Engineer: The surface we want to cover is awkward. It is mostly helical, with greasy side chains interleaved with acids and bases, and beside it runs a short polar loop. A binder has to bury oil, match charges of both signs and satisfy that loop all at once. The target is a TetR/AcrR family transcriptional regulator from Enterococcus avium, a family of DNA-binding proteins that typically respond to small molecules. Its sequence, possibly one domain of the protein: MARTKEFDEQVVLTKAMNLFWEQGYEKTSMQELVDRMGIHRRSIYDTFGDKHQLFLKSLALYEANLAKRITQRVSSDESVQGQIRRLLSITLEQDENQPAGCLIVNTASELALIDEEVSQKINEIFNRSENYIYNLLVEGQQKGEIPKTLPLKNAAHYLHTIWLGVRVDAKVATDPEKIYQSIDLVLSIIN
The binder is a 65-residue minibinder, and this is the starting baseline: NSDEDDNEFLREVLNYGIPDDMSEKEFAQFYKILFMQFGHTDEAKKILDEAKKEFEEKQKEKRKQ

Computed backbone of the complex, before any changes:
Amino acid sequence: MARTKEFDEQVVLTKAMNLFWEQGYEKTSMQELVDRMGIHRRSIYDTFGDKHQLFLKSLALYEANLAKRITQRVSSDESVQGQIRRLLSITLEQDENQPAGCLIVNTASELALIDEEVSQKINEIFNRSENYIYNLLVEGQQKGEIPKTLPLKNAAHYLHTIWLGVRVDAKVATDPEKIYQSIDLVLSIIN
Amino acid sequence: NSDEDDNEFLREVLNYGIPDDMSEKEFAQFYKILFMQFGHTDEAKKILDEAKKEFEEKQKEKRKQ
């Protein structure tokens, strides 16, 4: 008979995800995770695996949460330009209770050159984000909202790169209006 | 290969991203977003279709209760 669980897995994984988001992978100790998650060290290993496996599950949870937030903030009733604007600015509109920036972008900076499995996961995440933008642009062309002459793969990569930059800038910006103005200028290339 | 890795990750996102109380409207939008991110292969389309059927079965079960 399987053991009855004493905790909600998604709740405690969220606590781990937030700690990694706050201070990064290498700086975070298993003892800090035990303290934050509020469950026994053995329960962490049994449920999530070692620190590295726990981190990978935290990335998956972060991407799932981002997808849900996109669902909430990006309406298919808006023009494709409006949808992309909402997407590029989504980090600027985070709850004050959340860490600044983006766990995915932070992870790329910390680990992509030194951890092959994480590097592979980050590359896959970036490809999916770019594909999402690409498919929005394709939909926009089909609706007559995006010029037929726009090179969609190049535009999607460009917009994705800007979105990465916004998530870094959001960590340090004292005047987020500059970032919104940059987003609006960038969007002029798809009109 | 990266398609197999994408499919495994898609299954994880679906596992964590669908709470028990998600409405049919919320699920439809979540599904569309994931389809736009992952739906370039037949395997990913199948994974998404399976998640949709599972969600629909859970909704039927709730109505019976």

Analyst: One caution first: the structures are computed models, and whether each change helps or hurts binding is likewise a computer prediction that no experiment has confirmed. The starting design has no reliably predicted pose, so its own contacts can't be read.

Engineer: Take the first variant, S2Y with F30Y, one change in each of the binder's first two helices. How would you characterise its binding?

Analyst: Unchanged binding, as predicted, so the baseline stays. Binder Y30 is modelled against A67 and K68 of the target, while Y2 finds no lasting partner. With no trustworthy earlier pose, the contacts can't say what was gained or lost.

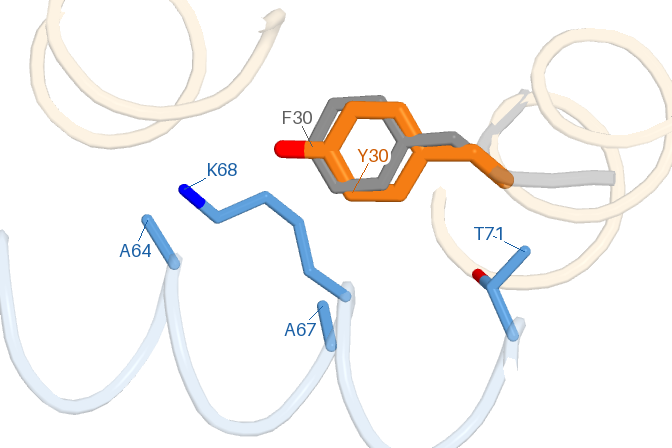
Close-up of F30Y, with the old side chain in gray, the new one in orange and target residues A64, A67, K68 and T71 in blue. Throughout, dashed lines are the polar contacts of just the one model drawn; the text goes by what most predictions agree on, which may be fewer bonds.

Engineer: Next is Q29N, in the binder's second helix. Its consequence?

Analyst: Improvement, and a large one by prediction; N29 joins the baseline. The N29 side chain hydrogen-bonds to the backbone of target residues T71, V74 and S76, and also to S76 itself. Asparagine keeps glutamine's amide on a shorter chain, which probably suits this close, polar loop.

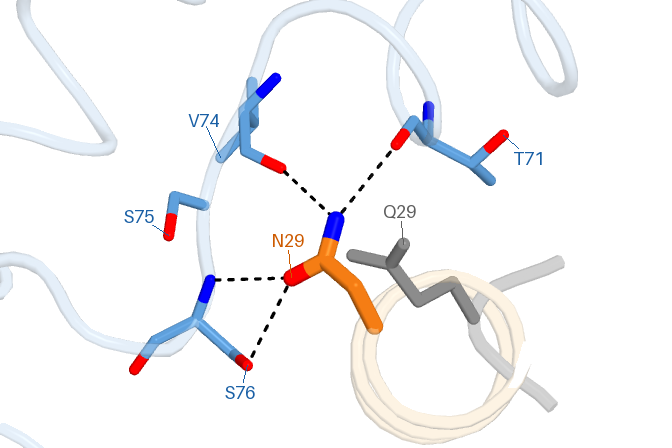
Close-up of Q29N beside target residues T71, V74, S75 and S76.

Engineer: If K32N, one helical turn further on, were the only difference from the baseline, would binding remain the same?

Analyst: Yes, it is predicted to remain about the same, and K32 is kept. The lysine packs against the target's S76; the asparagine hydrogen-bonds to it instead. Binder D5 also loses its packing on E124. One modest polar contact seems to replace another.

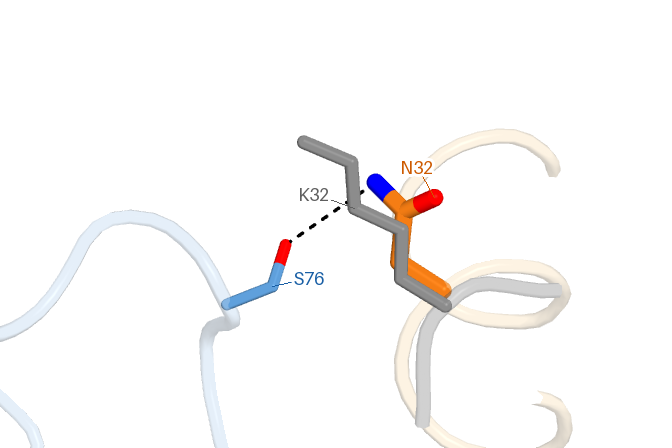
Close-up of K32N at target residue S76.

Engineer: Now I33L plus M36P, both in the second helix. Characterise the outcome.

Analyst: Severely impaired binding is the prediction, and neither change is kept. In the baseline, I33 packs on I70, T71, V74 and S76, while M36 covers Y132, N135, L136 and E139 and its backbone hydrogen-bonds to N135. The variant has no dependable pose, so all of that is lost. Proline can't donate a backbone hydrogen bond and tends to break helices, so it is the likelier culprit, but the pair was never separated.

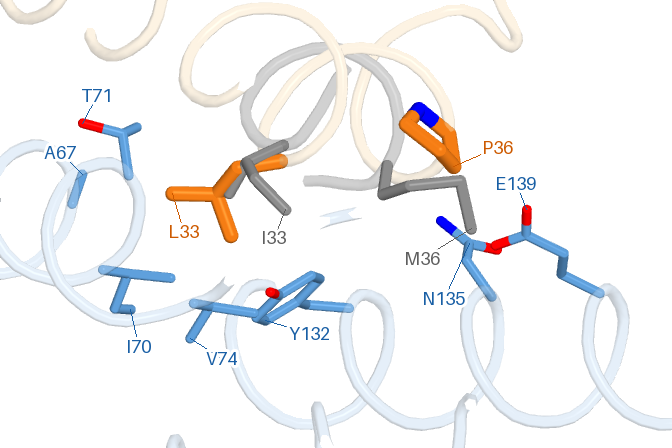
Close-up of I33L and M36P, laid onto the earlier design's pose, with target residues A67, I70, T71, V74, Y132, N135 and E139.

Engineer: N1S with Q37M: one at the binder's loose start, one in the second helix. One word?

Analyst: Improvement, again only predicted; both changes enter the baseline. Residue 1 touches nothing steadily before or after. Q37 packs on target residues A67 and Y132, and M37 adds I70. Swapping a polar amide for a greasy chain plausibly suits this patch, although the two changes were made together.

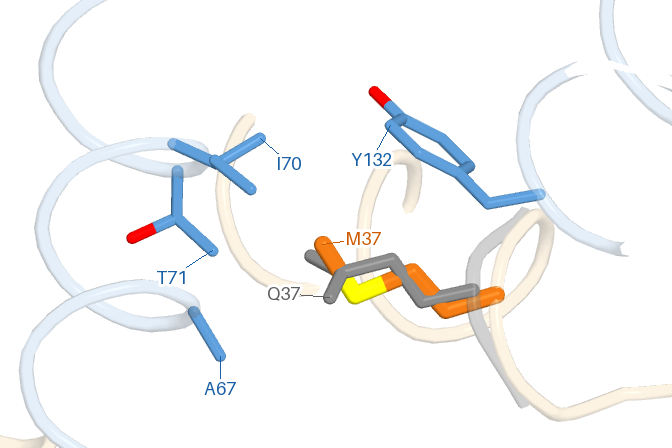
Close-up of Q37M among target residues A67, I70, T71 and Y132.

Engineer: And K32T with I33V, neighbours in the second helix? If they were the only differences, would binding hold?

Analyst: No, it is expected to decrease, so the baseline stands. T32 loses the lysine's packing on S76. V33 still meets T71 and Y132 and picks up A67 and I70, but drops V74 and S76. The whole pose shifts, and binder D6 gives up its packing on R128 to sit near E124, a like charge. Both new side chains are smaller, which may leave the loop less well covered; the blame can't be divided.

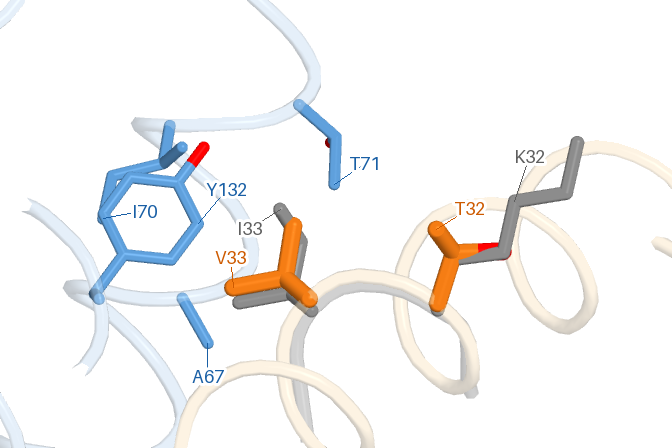
Close-up of I33V and K32T, with the old binder laid onto the new pose, near target residues A67, I70, T71 and Y132.

Engineer: I33A with H40F, the second in the loop after that helix. How does binding come out?

Analyst: Unchanged, by prediction, and the baseline is not replaced. A33 keeps only faint contact with T71 and Y132, whereas F40 packs on N135, which H40 does not steadily touch. Elsewhere, K25 gains a salt bridge with D77, while N29 loses its bond to the T71 backbone. Gains and losses may simply offset.

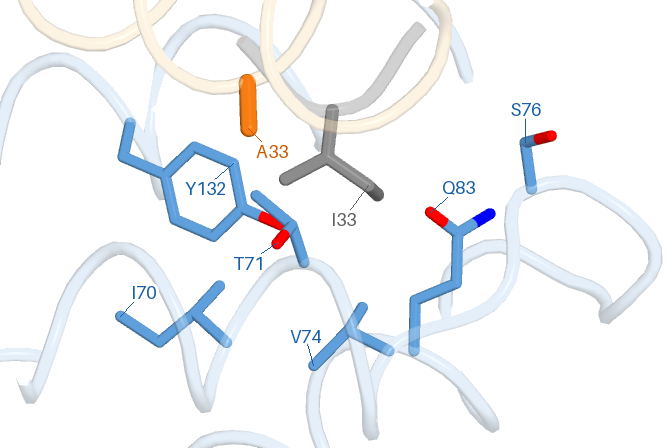
Close-up of I33A with target residues I70, T71, V74, S76, Q83 and Y132.

Engineer: D6R reverses a charge in the first helix. In a word?

Analyst: Decline, according to the model, so D6 remains. D6 packs on the target's R128 and forms a salt bridge with it. R6 only grazes E124, and the pose moves. An arginine facing R128 would meet its own charge, the probable reason for the loss, even though E12 gains a salt bridge with K57.

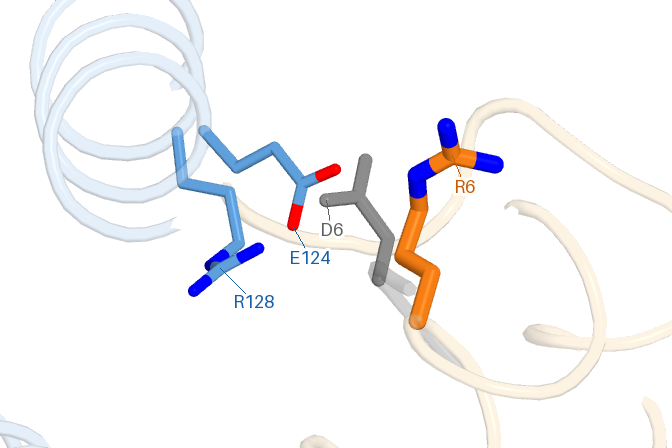
Close-up of D6R, with the old binder laid onto the new pose, at target residues E124 and R128.

Engineer: Would binding remain the same if H40L were the only difference?

Analyst: No, a decrease is predicted, and H40 stays. Neither side chain has a steady partner on the target. D6 loses its packing on R128 and K32 its packing on S76, yet K25 gains a salt bridge with D77. These contacts don't clearly account for the result.

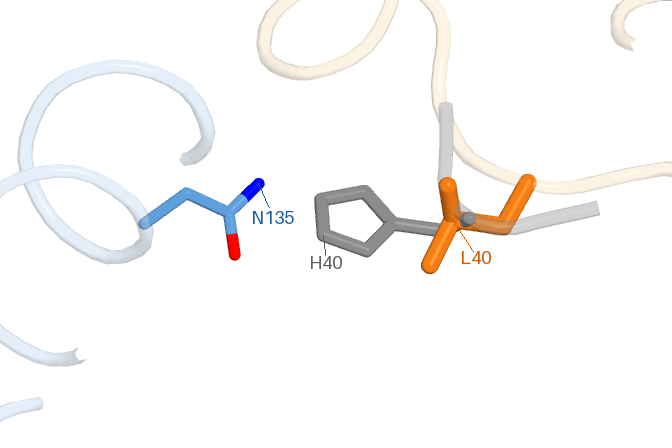
Close-up of H40L near target residue N135.

Engineer: N29Y returns to the loop-facing position. Characterise it.

Analyst: Impaired binding, in the prediction, and N29 is retained. The tyrosine packs on T71 and S76 but hydrogen-bonds only to the backbone of V74, where asparagine also reaches that of T71 and S76. The pose shifts too. A bulky ring is probably a poor substitute for a compact amide here.

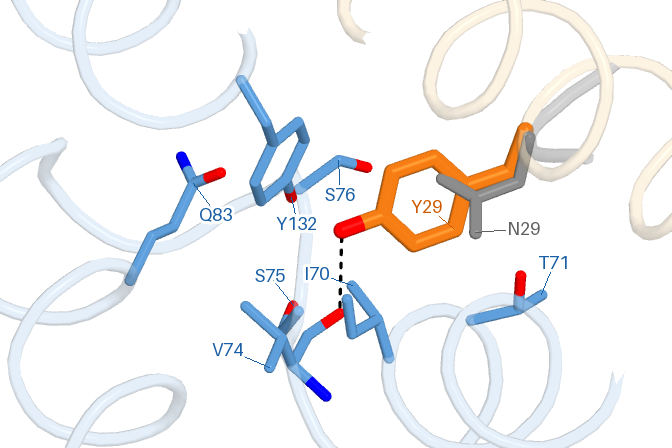
Close-up of N29Y, with the old binder laid onto the new pose, near target residues I70, T71, V74, S75, S76, Q83 and Y132.

Engineer: M37W, then, in the second helix. The consequence?

Analyst: None, or close to it, as modelled; M37 stays. W37 gains plenty: a hydrogen bond to E63 and packing on L66, I70, R128, S129, Y132 and W163. But it leaves A67, the pose shifts, and D6 moves from R128 towards the like-charged E63. The cost of that rearrangement may cancel the added surface.

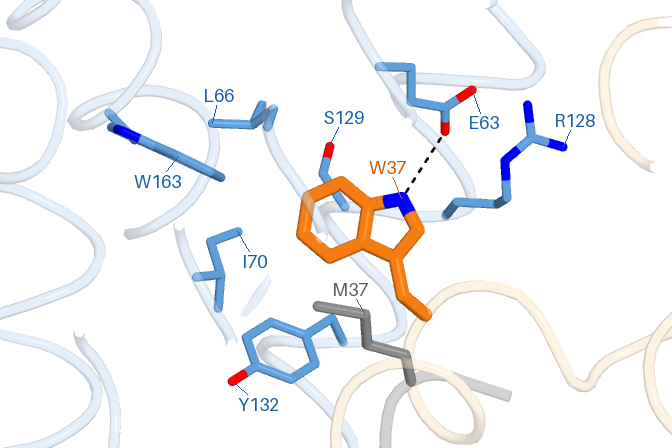
Close-up of M37W with target residues E63, L66, I70, R128, S129, Y132 and W163.

Engineer: D6S removes the charge instead of reversing it. Alone, would it leave binding as it was?

Analyst: No, binding is predicted to decrease, and the baseline keeps D6. S6 barely reaches R128, and the salt bridge is gone. Serine is short and neutral, so it can't pair with that arginine. N29 also loses its hydrogen bond to S76.

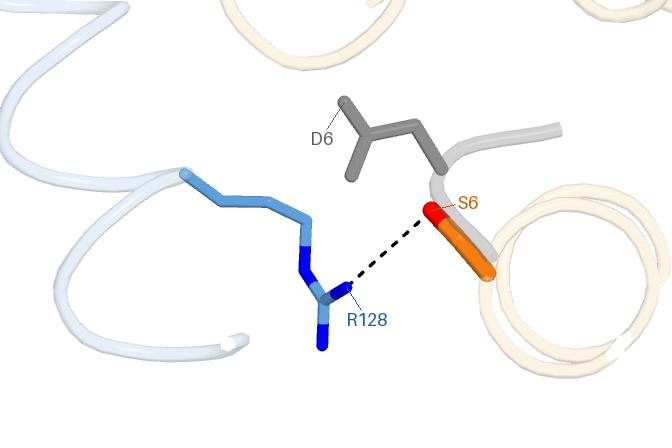
Close-up of D6S at target residue R128.

Engineer: F30S, in the second helix. What is its binding outcome?

Analyst: Improved binding, as computed, and S30 becomes part of the baseline. Both side chains pack on the target's T71, so the phenylalanine was earning little there. Around it, K25 gains a salt bridge with D77 and I33 regains I70, though D6 loses packing on R128. A small polar residue may fit better beside threonine.

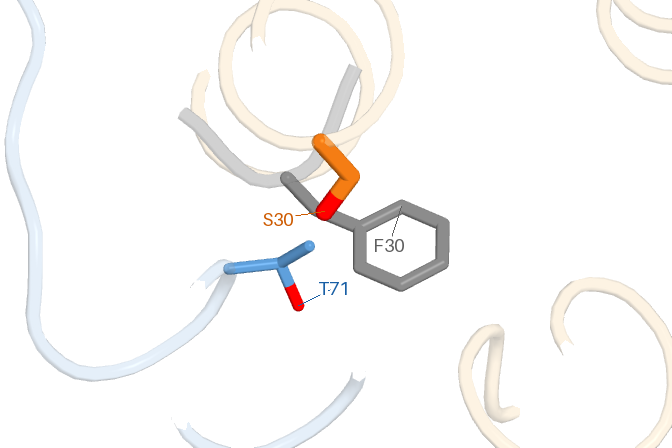
Close-up of F30S at target residue T71.

Engineer: F38Y adds a hydroxyl near the end of the second helix. One word?

Analyst: Decline, on the model's account; F38 is kept. Both rings pack on R128, but around the tyrosine V13 and M37 lose A67, and H40 loses N135. The extra polar group may disturb the neighbouring packing.

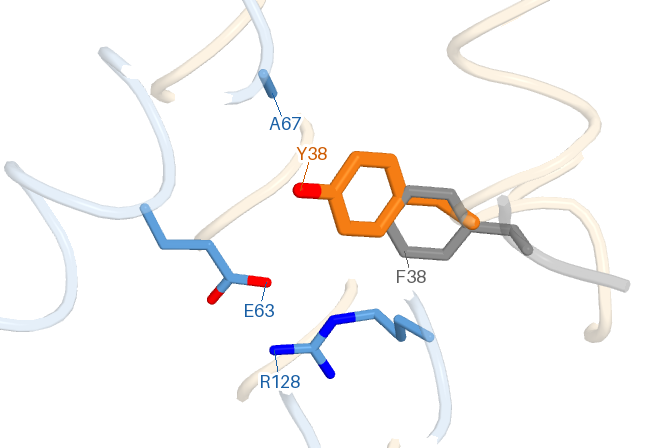
Close-up of F38Y near target residues E63, A67 and R128.

Engineer: And F38L? If that were the only difference, would binding stay put?

Analyst: No, it is predicted to increase, and L38 is carried forward. L38 itself barely meets N131 and no longer packs on R128. Meanwhile D5 gains a salt bridge with R128, and M37's backbone hydrogen-bonds to N131. The smaller side chain possibly leaves room for those contacts.

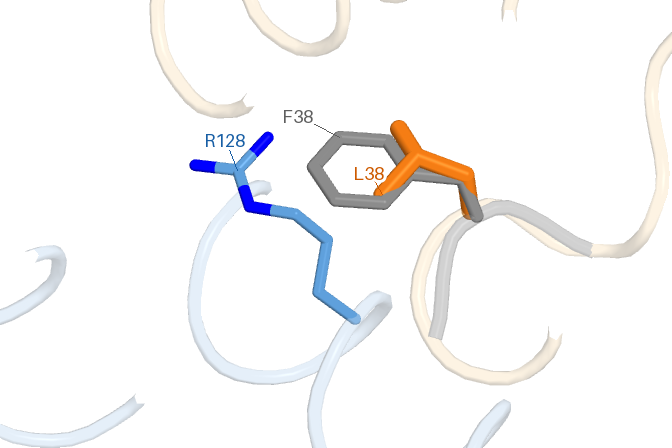
Close-up of F38L at target residue R128.

Engineer: So which design stands as the overall best?

Analyst: This last one, predicted to be far better than the start and with a confident modelled interface. It carries S1, N29, S30, M37 and L38: SSDEDDNEFLREVLNYGIPDDMSEKEFANSYKILFMMLGHTDEAKKILDEAKKEFEEKQKEKRKQ

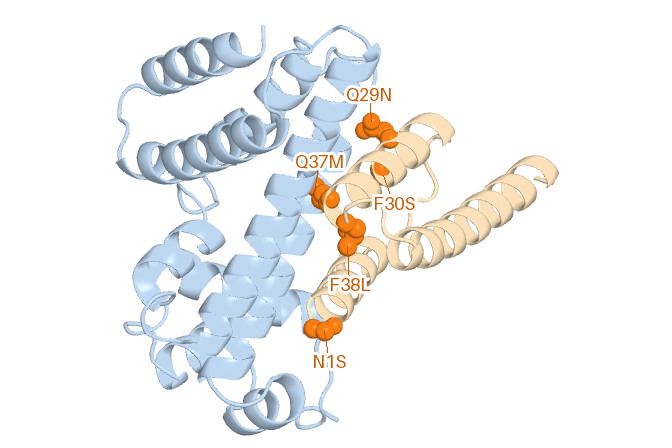
The whole final complex, with the target in pale blue, the binder in pale orange and the side chains that differ from the start as orange spheres.

Engineer: What does this target want from a binder, then?

Analyst: The predictions favor three things. Facing the loop, they favor a compact amide at 29: asparagine outranks both glutamine and tyrosine. Beside it, serine at 30 is preferred to phenylalanine, and K25 can pair with D77.

Along the greasy groove around A67, I70 and Y132, they favor I33, M36 and M37. Methionine outranks glutamine at 37, though N1S came with it, and tryptophan adds nothing. No substitute at 33 helps, but each was tested alongside another change. At 38, leucine beats phenylalanine, which beats tyrosine.

Towards K121 and R128, acids suit positions 5 and 6; at 6, both arginine and serine are predicted to weaken binding. E124 lies close by, so acids there pay some repulsion.

What to avoid is a lost or reversed charge at 6, bulk at 29, and probably proline within the second helix. H40 is best left alone, for reasons the contacts don't reveal.